# Substitutions in a minibinder against a DUF1493 family protein

The target is a DUF1493 family protein from Enterobacterales.

Target sequence: MQNIEKEIIEFIDRDYNPRKYFLFGPKRPVTLDTRIRDDLKLVFEDNEELLQTYFHRWRVEPGNFEILDYFHPGYLGRKEPDPHKPLTIAMLVESAKAGRWLYE

Starting binder sequence: SREQRRRRREFLAARRRMRRVLRENRGDRRVMERLAPQARLVEFYDRRVAREGEVSAFDLRQYERAVASAERIAA

Co-folded model of the target and the binder:
């Protein structure tokens, strides 16, 4: 249980939570309450890569997962509204423990 | 491989469905605006597949679901 949580937090902190100034400056805390898009400020491509790696690495069955429920690709000159659903690290951890995506 | 050939066939079939949806609705501004997220997601995967030459199971799943959603929106 705790190993999956630690693994996912470390994965995200290592690969998707850079220091503010390349090699310097603070890192944001990465916790179960961290929102992947909103707190890490990732572009769609990074969010998609993170999710693709996550489902593969922790062998999570996708079930009802819909990427557009959480992230929209940007397009030239227009901002999309925020996704309707937040996506947190806790959601990733609980689904990995279950072996399947738990949310609708 | 055989699995990759199967995925490519399914990807192209889904792509044809999406092109049909967009073509049939191109004159309907309201529908086209509702389809924009699906169209952008499909474009994202089109570019990845063209660049990498392979279709992952995850990509195919997201692609097919986006196309199905577009068909429901346009119905």
């Amino acid at each position: 249980m705790q190993n999956i949580e630690k693994e996912i937090i470390e994965f995200i902190d290592r690969d998707y939570n850079p220091r503010k100034y390349f090699l310097f400056g603070p890192k944001r805390p990465v916790t179960l309450d961290t929102r992947i898009r909103d707190d890490l400020k990732l572009v769609f491509e990074d969010n998609e890569e993170l999710l693709q790696t996550y489902f593969h690495r922790w062998r999570v069955e996708p079930g009802n997962f819909e990427i557009l429920d959480y992230f929209h690709p940007g397009y030239l000159g227009r901002k999309e509204p925020d996704p309707h659903k937040p996506l947190t690290i806790a959601m990733l951890v609980e689904s990995a423990k279950a072996g399947r995506w738990l949310y609708e | 491989s055989r699995e990759q050939r199967r995925r490519r066939r399914e990807f192209l079939a889904a792509r044809r469905r999406m092109r049909r949806v967009l073509r049939e609705n191109r004159g309907d501004r309201r529908v086209m605006e509702r389809l924009a997220p699906q169209a952008r997601l499909v474009e994202f995967y089109d570019r990845r597949v063209a660049r990498e030459g392979e279709v992952s199971a995850f990509d195919l799943r997201q692609y097919e679901r986006a196309v199905a959603s577009a068909e429901r929106i346009a119905a």

All structures and binding outcomes described here are computed predictions, and none has been measured experimentally.

## 1. Mutant R61Q

The substitution R61Q, in helix 3 of the binder, is predicted to improve binding. Like the arginine it replaces, Gln61 rests against target Pro62 and hydrogen bonds to the backbone of target Gly63. The gains are in hydrogen bonds nearby: binder Ser56 now reaches target Gln52, while binder Gln62 and Arg65 reach the target backbone at Phe65 and Gly63, respectively. A shorter, uncharged side chain may let the helix settle more closely against this target loop. The mutant becomes the best design so far.

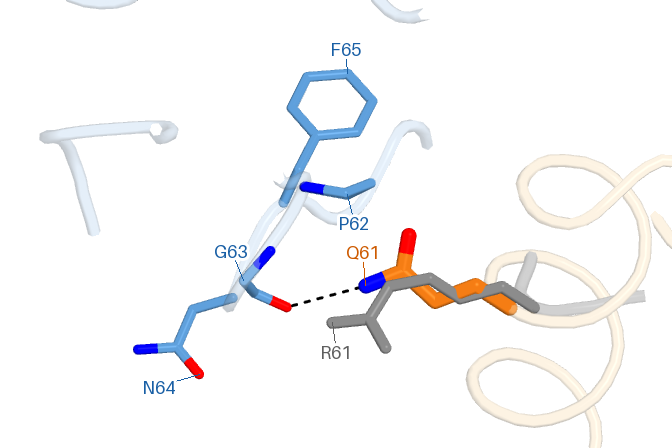
R61Q, with the old side chain in gray, the new one in orange, and target Pro62, Gly63, Asn64 and Phe65 in blue. Here and below, any dashes link polar atoms that lie close in one sampled model; the text goes by what most predictions agree on, which may be fewer bonds.

## 2. Mutant L41Y/Y45S

Together, L41Y and Y45S in helix 2 are expected to reduce affinity sharply. In the best design so far, binder Leu41 sits against a hydrophobic patch formed by target Phe44, Ile67 and Leu68, and binder Tyr45 lies against target Glu48 and hydrogen bonds to it. The mutant cannot be placed reliably on the target, so its contacts are unknown. Tyrosine may fit the patch poorly, and serine is probably too short to reach the glutamate, but the two effects cannot be separated here. Neither substitution is kept.

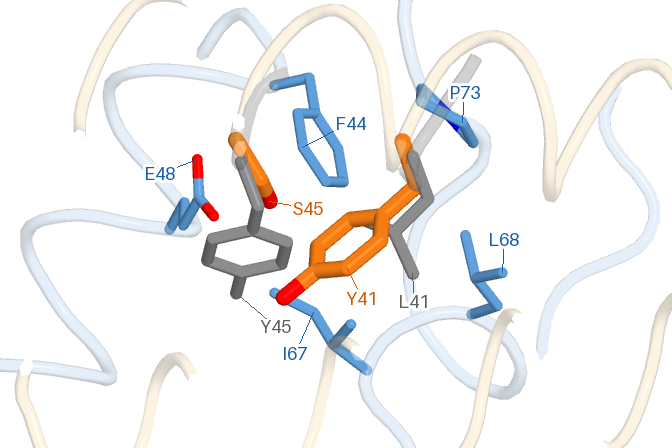
L41Y and Y45S beside target Phe44, Glu48, Ile67, Leu68 and Pro73.

## 3. Mutant Y45N

On its own, Y45N is predicted to be strongly deleterious. No dependable bound structure emerges, even with binder Leu41 intact. Asparagine can form hydrogen bonds, but it lacks the reach and the broad ring with which tyrosine engages target Glu48. A polar group alone therefore seems insufficient, and the binder retains Tyr45.

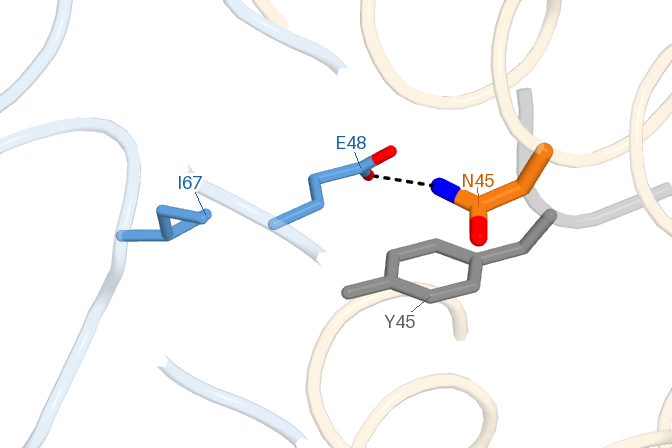
Y45N with target Glu48 and Ile67.

## 4. Mutant R48N

The helix 2 substitution R48N is predicted to be roughly neutral. Binder Arg48 forms a salt bridge with target Glu48, whereas Asn48 only grazes that residue. The ion pair apparently contributes little, as often happens when water competes for both charges. With no advantage to carry forward, the design keeps its arginine.

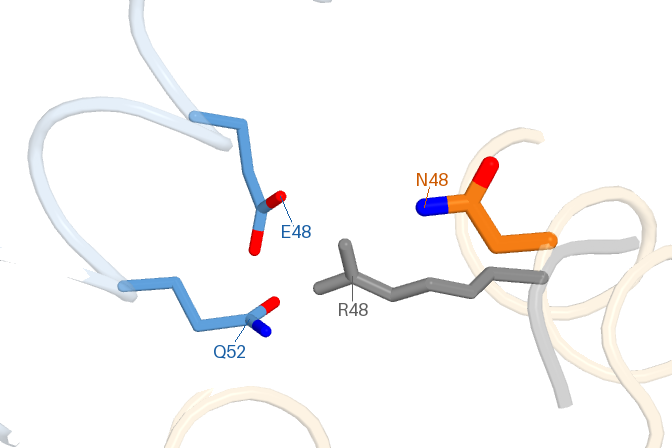
R48N near target Glu48 and Gln52.

## 5. Mutant F44L

With F44L in helix 2, the modelled interface deteriorates. Leucine touches the same target residues as the original ring: Phe44, Glu45 and Glu48. Other contacts shift, however. Binder Arg40 gains a salt bridge to target Glu45, and binder Pro37 and Phe58 meet target Pro73 and Pro62, respectively. Meanwhile, binder Ser56 loses its hydrogen bond to target Gln52, and binder Gln62 no longer packs against target Ile67. The flat phenyl ring may seat the binder better than a branched side chain does, and it is retained.

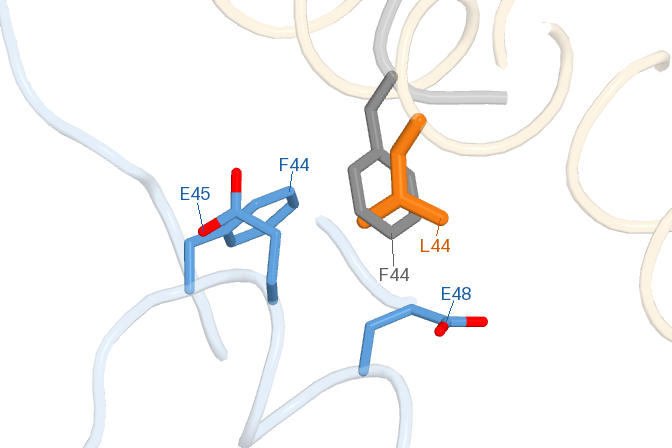
F44L against target Phe44, Glu45 and Glu48.

## 6. Mutant Q62M

Q62M, in helix 3, is predicted to impair binding. Binder Gln62 lies against target Phe65 and Ile67 and hydrogen bonds to the backbone of both. Methionine is similar in length but has no amide, and it keeps only the packing against Phe65. The neighbours suffer too: binder Ser56 and Gln61 lose their hydrogen bonds to the target, and binder Phe58 loses contact with target Phe65. This suggests that the glutamine holds helix 3 in register with the target backbone. Gln62 stays.

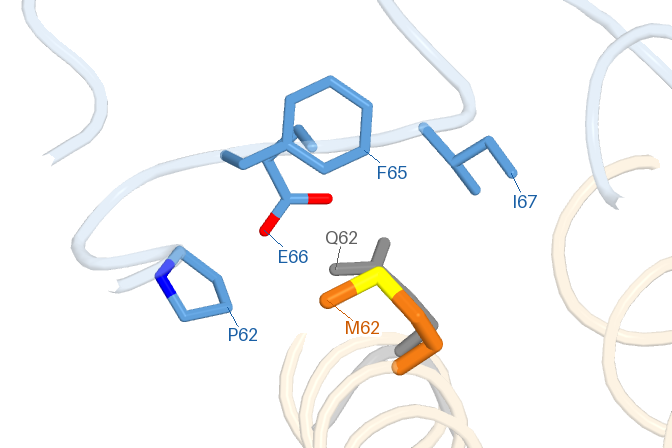
Q62M alongside target Pro62, Phe65, Glu66 and Ile67.

## 7. Mutant F58S

A large loss of affinity is expected from F58S in helix 3. Binder Phe58 nestles among target Gln52, Phe55 and Phe65, a largely aromatic site well suited to a nonpolar ring. The mutant has no trustworthy binding geometry, but a small, polar serine would presumably leave this site unfilled. The substitution is discarded.

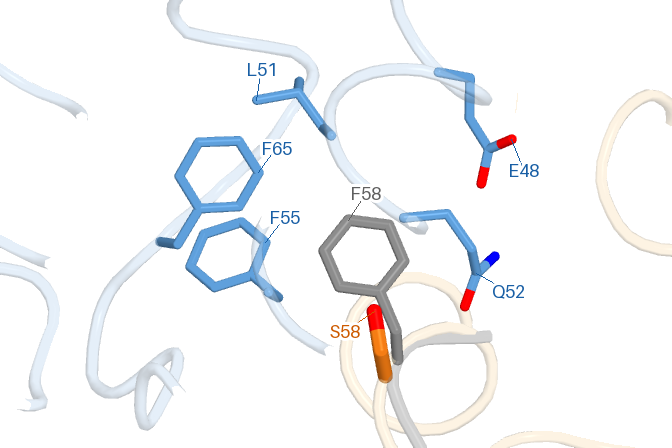
F58S, overlaid on the earlier design's pose, with target Glu48, Leu51, Gln52, Phe55 and Phe65.

## 8. Mutant L41D

The substitution L41D is predicted to impair binding severely. It replaces the leucine that covers target Phe44, Ile67 and Leu68, and the binder's position on the target becomes uncertain. Aspartate is branched much like leucine, but its carboxylate would have to shed water against nonpolar side chains that offer nothing in return. That cost is a likely explanation, and binder Leu41 is kept.

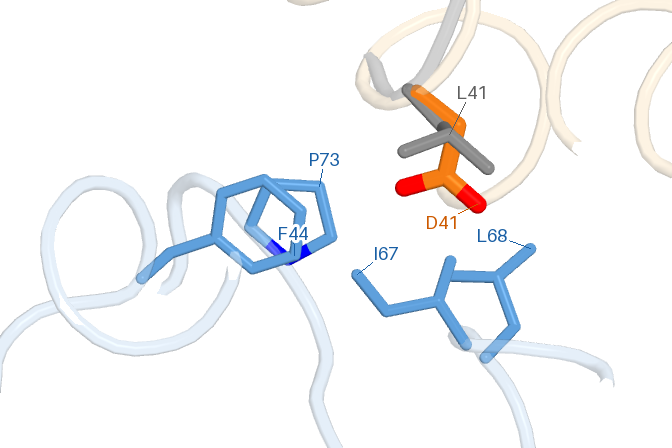
L41D, superimposed on the earlier design's pose, with target Phe44, Ile67, Leu68 and Pro73.

## 9. Mutant F58Y

F58Y is predicted to be highly deleterious. Tyrosine adds only a hydroxyl to the ring that contacts target Gln52, Phe55 and Phe65, yet no reliable complex is obtained. One possibility is that the hydroxyl would be buried without a hydrogen-bonding partner. An exchange that looks conservative in sequence need not be so at an interface, and the binder keeps Phe58.

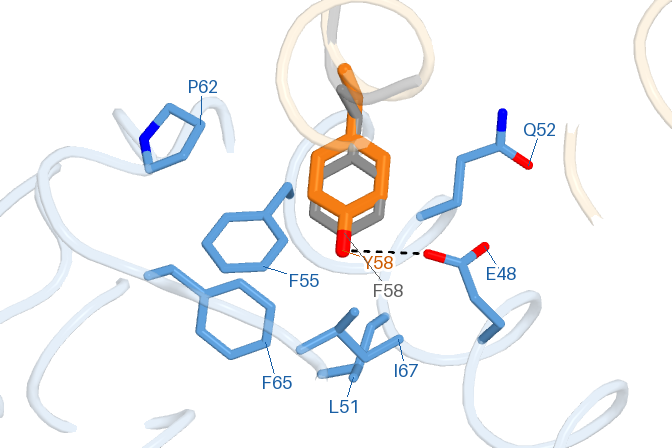
F58Y among target residues including Leu51, Gln52, Phe55 and Phe65.

## 10. Mutant R48K/F58V

Combining R48K with F58V is expected to reduce affinity greatly. The bound arrangement is too uncertain to reveal new contacts. Lysine preserves the charge that pairs with target Glu48, and mutant 4 suggests that binder position 48 is tolerant. Suspicion therefore falls on valine, which is hydrophobic but probably too short to reach target Phe55 and Phe65, although it is not tested alone. Both substitutions are dropped.

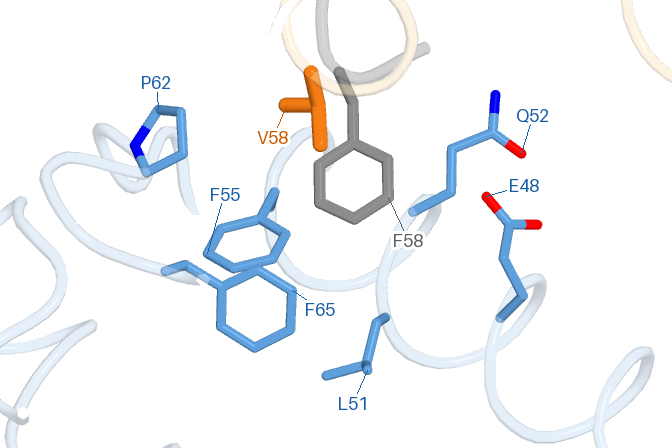
F58V facing target residues including Gln52, Phe55 and Phe65.

## 11. Mutant Q61H

With Q61H, the modelled interface improves. Binder His61 keeps the glutamine's contact with target Pro62 and its hydrogen bond to the backbone of target Gly63, and it also packs against that glycine. Because glycine has no side chain, its backbone is accessible, and a compact, flat imidazole may cover it well while still supplying a polar partner. Binder Gln62 loses its packing against target Ile67 in this model, which does not cancel the benefit. This mutant is now the best design so far.

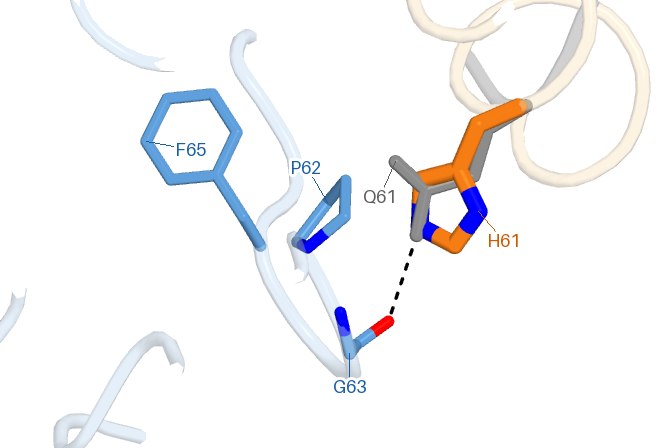
Q61H next to target Pro62, Gly63 and Phe65.

## 12. Mutant R19Q/D59A

The pair R19Q and D59A is expected to enhance affinity. Binder position 19, in helix 1, makes no lasting contact with the target as either residue. Binder Asp59, in helix 3, hydrogen bonds to target Gln52 but also holds a negative charge close to target Glu48. Alanine removes both interactions and makes no persistent contact itself.

Around it, binder Arg48 gains a hydrogen bond to target Gln52, and binder Phe58 extends its packing to target Glu48 and Leu51, although binder Arg65 loses its bond to the backbone of target Gly63. Relief of charge repulsion is a plausible cause, but a contribution from R19Q cannot be excluded. Both substitutions join His61 in the best design so far.

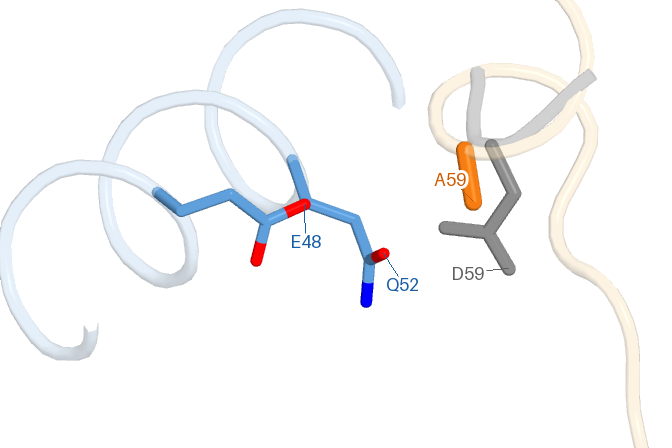
D59A opposite target Glu48 and Gln52.

## 13. Mutant P37A/R65Y

P37A in helix 2 and R65Y in helix 3 are together predicted to impair binding. Binder Ala37 preserves the proline's contact with target Leu68 and adds one with target His72. Binder Tyr65 still lies against target Glu66 and gains a hydrogen bond to the backbone of target Gly63, but it gives up the arginine's salt bridge to Glu66 and its contact with target Asn64. The lost charge pairing may outweigh the gains, though neither substitution is examined separately. The pair is set aside.

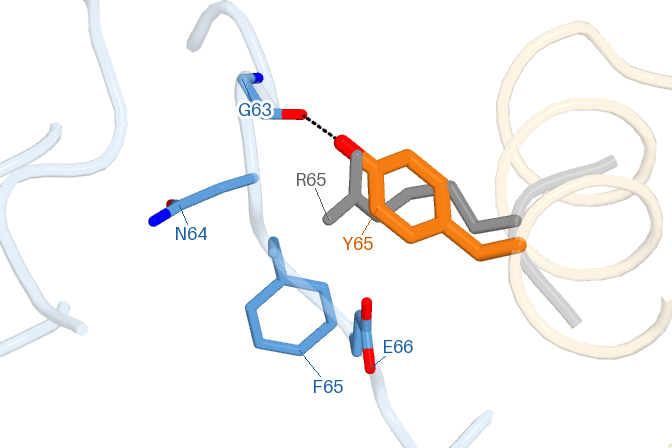
R65Y beside target Gly63, Asn64, Phe65 and Glu66.

## 14. Mutant L41A

The modelled interface deteriorates markedly with L41A. Whereas binder Leu41 spans target Phe44, Ile67 and Leu68, alanine reaches only Leu68. No charge or polar group is introduced, so the loss points to inadequate coverage of the patch. Taken with L41D, it suggests that this position needs both nonpolar character and sufficient size. Leucine remains in place.

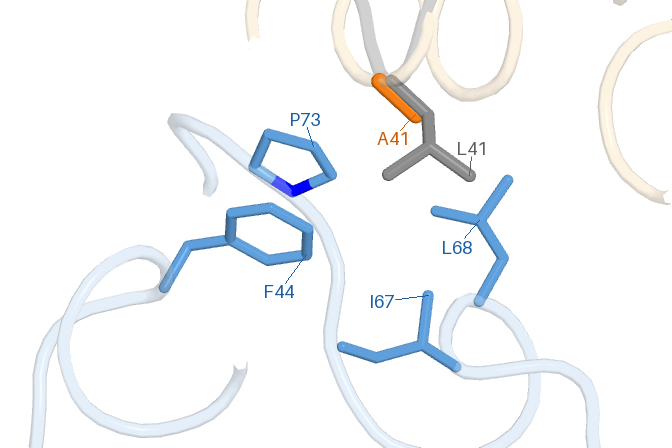
L41A with target Phe44, Ile67, Leu68 and Pro73.

## 15. Mutant R47M/Q62W

Introducing R47M and Q62W is predicted to be severely deleterious. Binder Arg47, in helix 2, has no stable contact with the target, whereas binder Gln62 in the best design so far both packs against and hydrogen bonds to target Phe65 and Ile67. The mutant yields no credible docked structure. A bulky indole probably cannot reproduce the amide's bonds to the backbone, though an indirect effect of Met47 on the binder remains possible. Neither change is adopted.

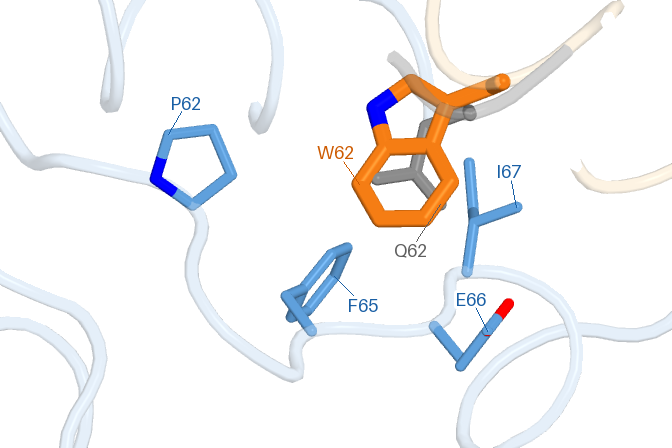
Q62W near target Pro62, Phe65, Glu66 and Ile67.

## 16. Mutant F58Y in a new background

Made in the binder that now carries Gln19, Ala59 and His61, F58Y is again expected to reduce affinity sharply. This time the contacts can be examined. Binder Tyr58 touches target Leu51, Gln52, Phe55 and Phe65, losing only the contact with target Glu48, which hardly explains so large an effect. The hydroxyl makes no hydrogen bond to the target, consistent with a penalty for burying an unsatisfied polar group. Phenylalanine is again retained.

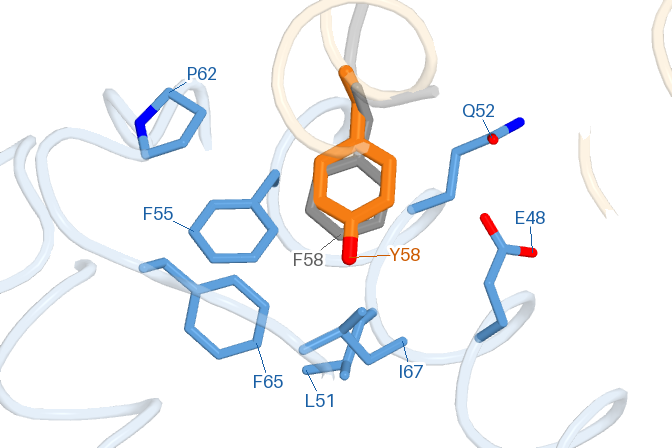
F58Y surrounded by target residues including Glu48, Leu51, Gln52, Phe55 and Phe65.

## 17. Mutant R40E

The charge reversal R40E, in helix 2, leaves predicted binding essentially unchanged. Binder Arg40 leans on target Pro73 and hydrogen bonds to its backbone. Glu40 loses the bond but keeps the packing and also touches target Tyr75. The changes may offset each other, or the site may simply be indifferent to charge. The design continues with Arg40.

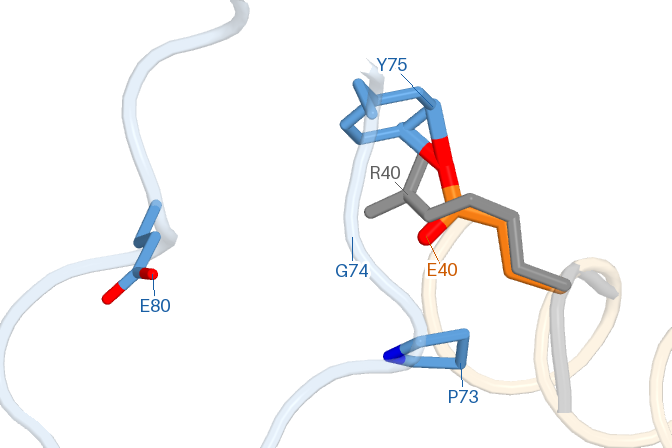
R40E alongside target Pro73, Gly74, Tyr75 and Glu80.

## 18. Mutant F44W/Q62F

F44W combined with Q62F is predicted to impair binding greatly. Both new rings keep the packing partners of the residues they replace, and each adds another: target Pro73 for binder Trp44, and target Pro62 for binder Phe62. Binder Tyr45 also reaches target Ile67.

Phe62, however, cannot form the glutamine's hydrogen bonds to the target backbone. Binder Ser56 and His61 lose their bonds as well, and binder Phe58 parts from target Phe65. The resemblance to Q62M implicates position 62, although the tryptophan may share responsibility. Extra packing does not appear to compensate for these losses, and the mutant is not carried forward.

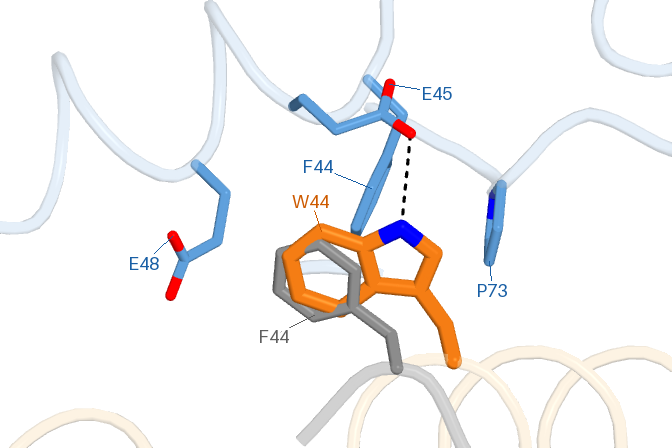
F44W against target Phe44, Glu45, Glu48 and Pro73.

## 19. Mutant F58W/R65H

Lower affinity is expected when F58W is paired with R65H. Binder Trp58 still contacts target Leu51, Gln52, Phe55 and Phe65, and it hydrogen bonds to target Glu48. Binder His65 touches target Glu66 but lacks the salt bridge and the contact with target Asn64. Elsewhere, binder His61 moves its hydrogen bond from the backbone of target Gly63 to that of Phe65, while binder Phe44 and Ser56 disengage from target Glu45 and Gln52, respectively.

The predicted loss is smaller than with F58Y, perhaps because the indole's polar group finds a partner. It cannot be assigned to either substitution alone, and neither is kept.

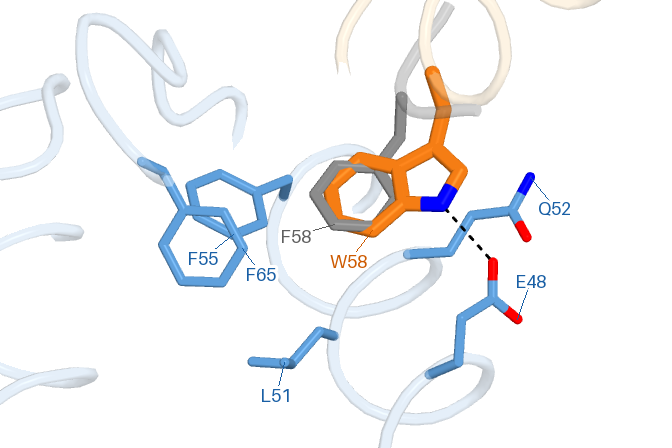
F58W among target Glu48, Leu51, Gln52, Phe55 and Phe65.

## The final design

The best design overall is mutant 12, which differs from the start by R19Q, D59A and R61H. It is predicted to bind far better than the starting design, and its interface is modelled with confidence.

Final binder sequence: SREQRRRRREFLAARRRMQRVLRENRGDRRVMERLAPQARLVEFYDRRVAREGEVSAFALHQYERAVASAERIAA

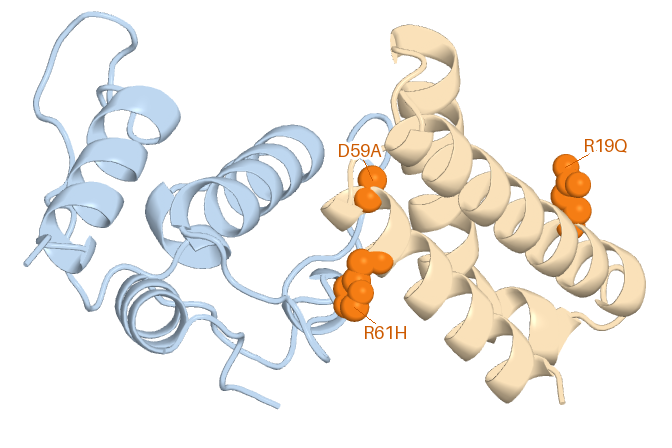
The final complex, with the target in pale blue, the binder in pale orange, and the side chains that differ from the start as orange spheres.

## What this target wants from a binder

The predictions favor a hydrophobic anchor on each of two helices. On helix 2, binder Leu41 covers target Phe44, Ile67 and Leu68, and neither a much smaller nor an acidic residue serves there. On helix 3, binder Phe58 occupies the site lined by target Leu51, Phe55 and Phe65, where small side chains and an added hydroxyl are best avoided. Binder Phe44 and Tyr45 supply further aromatic surface against the target helix that bears Glu48, and each is preferred to the replacements tried.

Along the target stretch from Pro62 to Ile67, the models favor side chains that can hydrogen bond to the backbone. Glutamine suits binder position 62, where every mutant with a hydrophobic replacement fares worse. At position 61, histidine is preferred to glutamine, and glutamine to arginine.

On the weaker evidence of double mutants, the predictions also favor arginine at binder position 65, opposite target Glu66, and a small, uncharged residue at position 59, which avoids placing an acid beside target Glu48. Binder positions 40 and 48 appear more forgiving, since each can lose its arginine with little change in predicted affinity.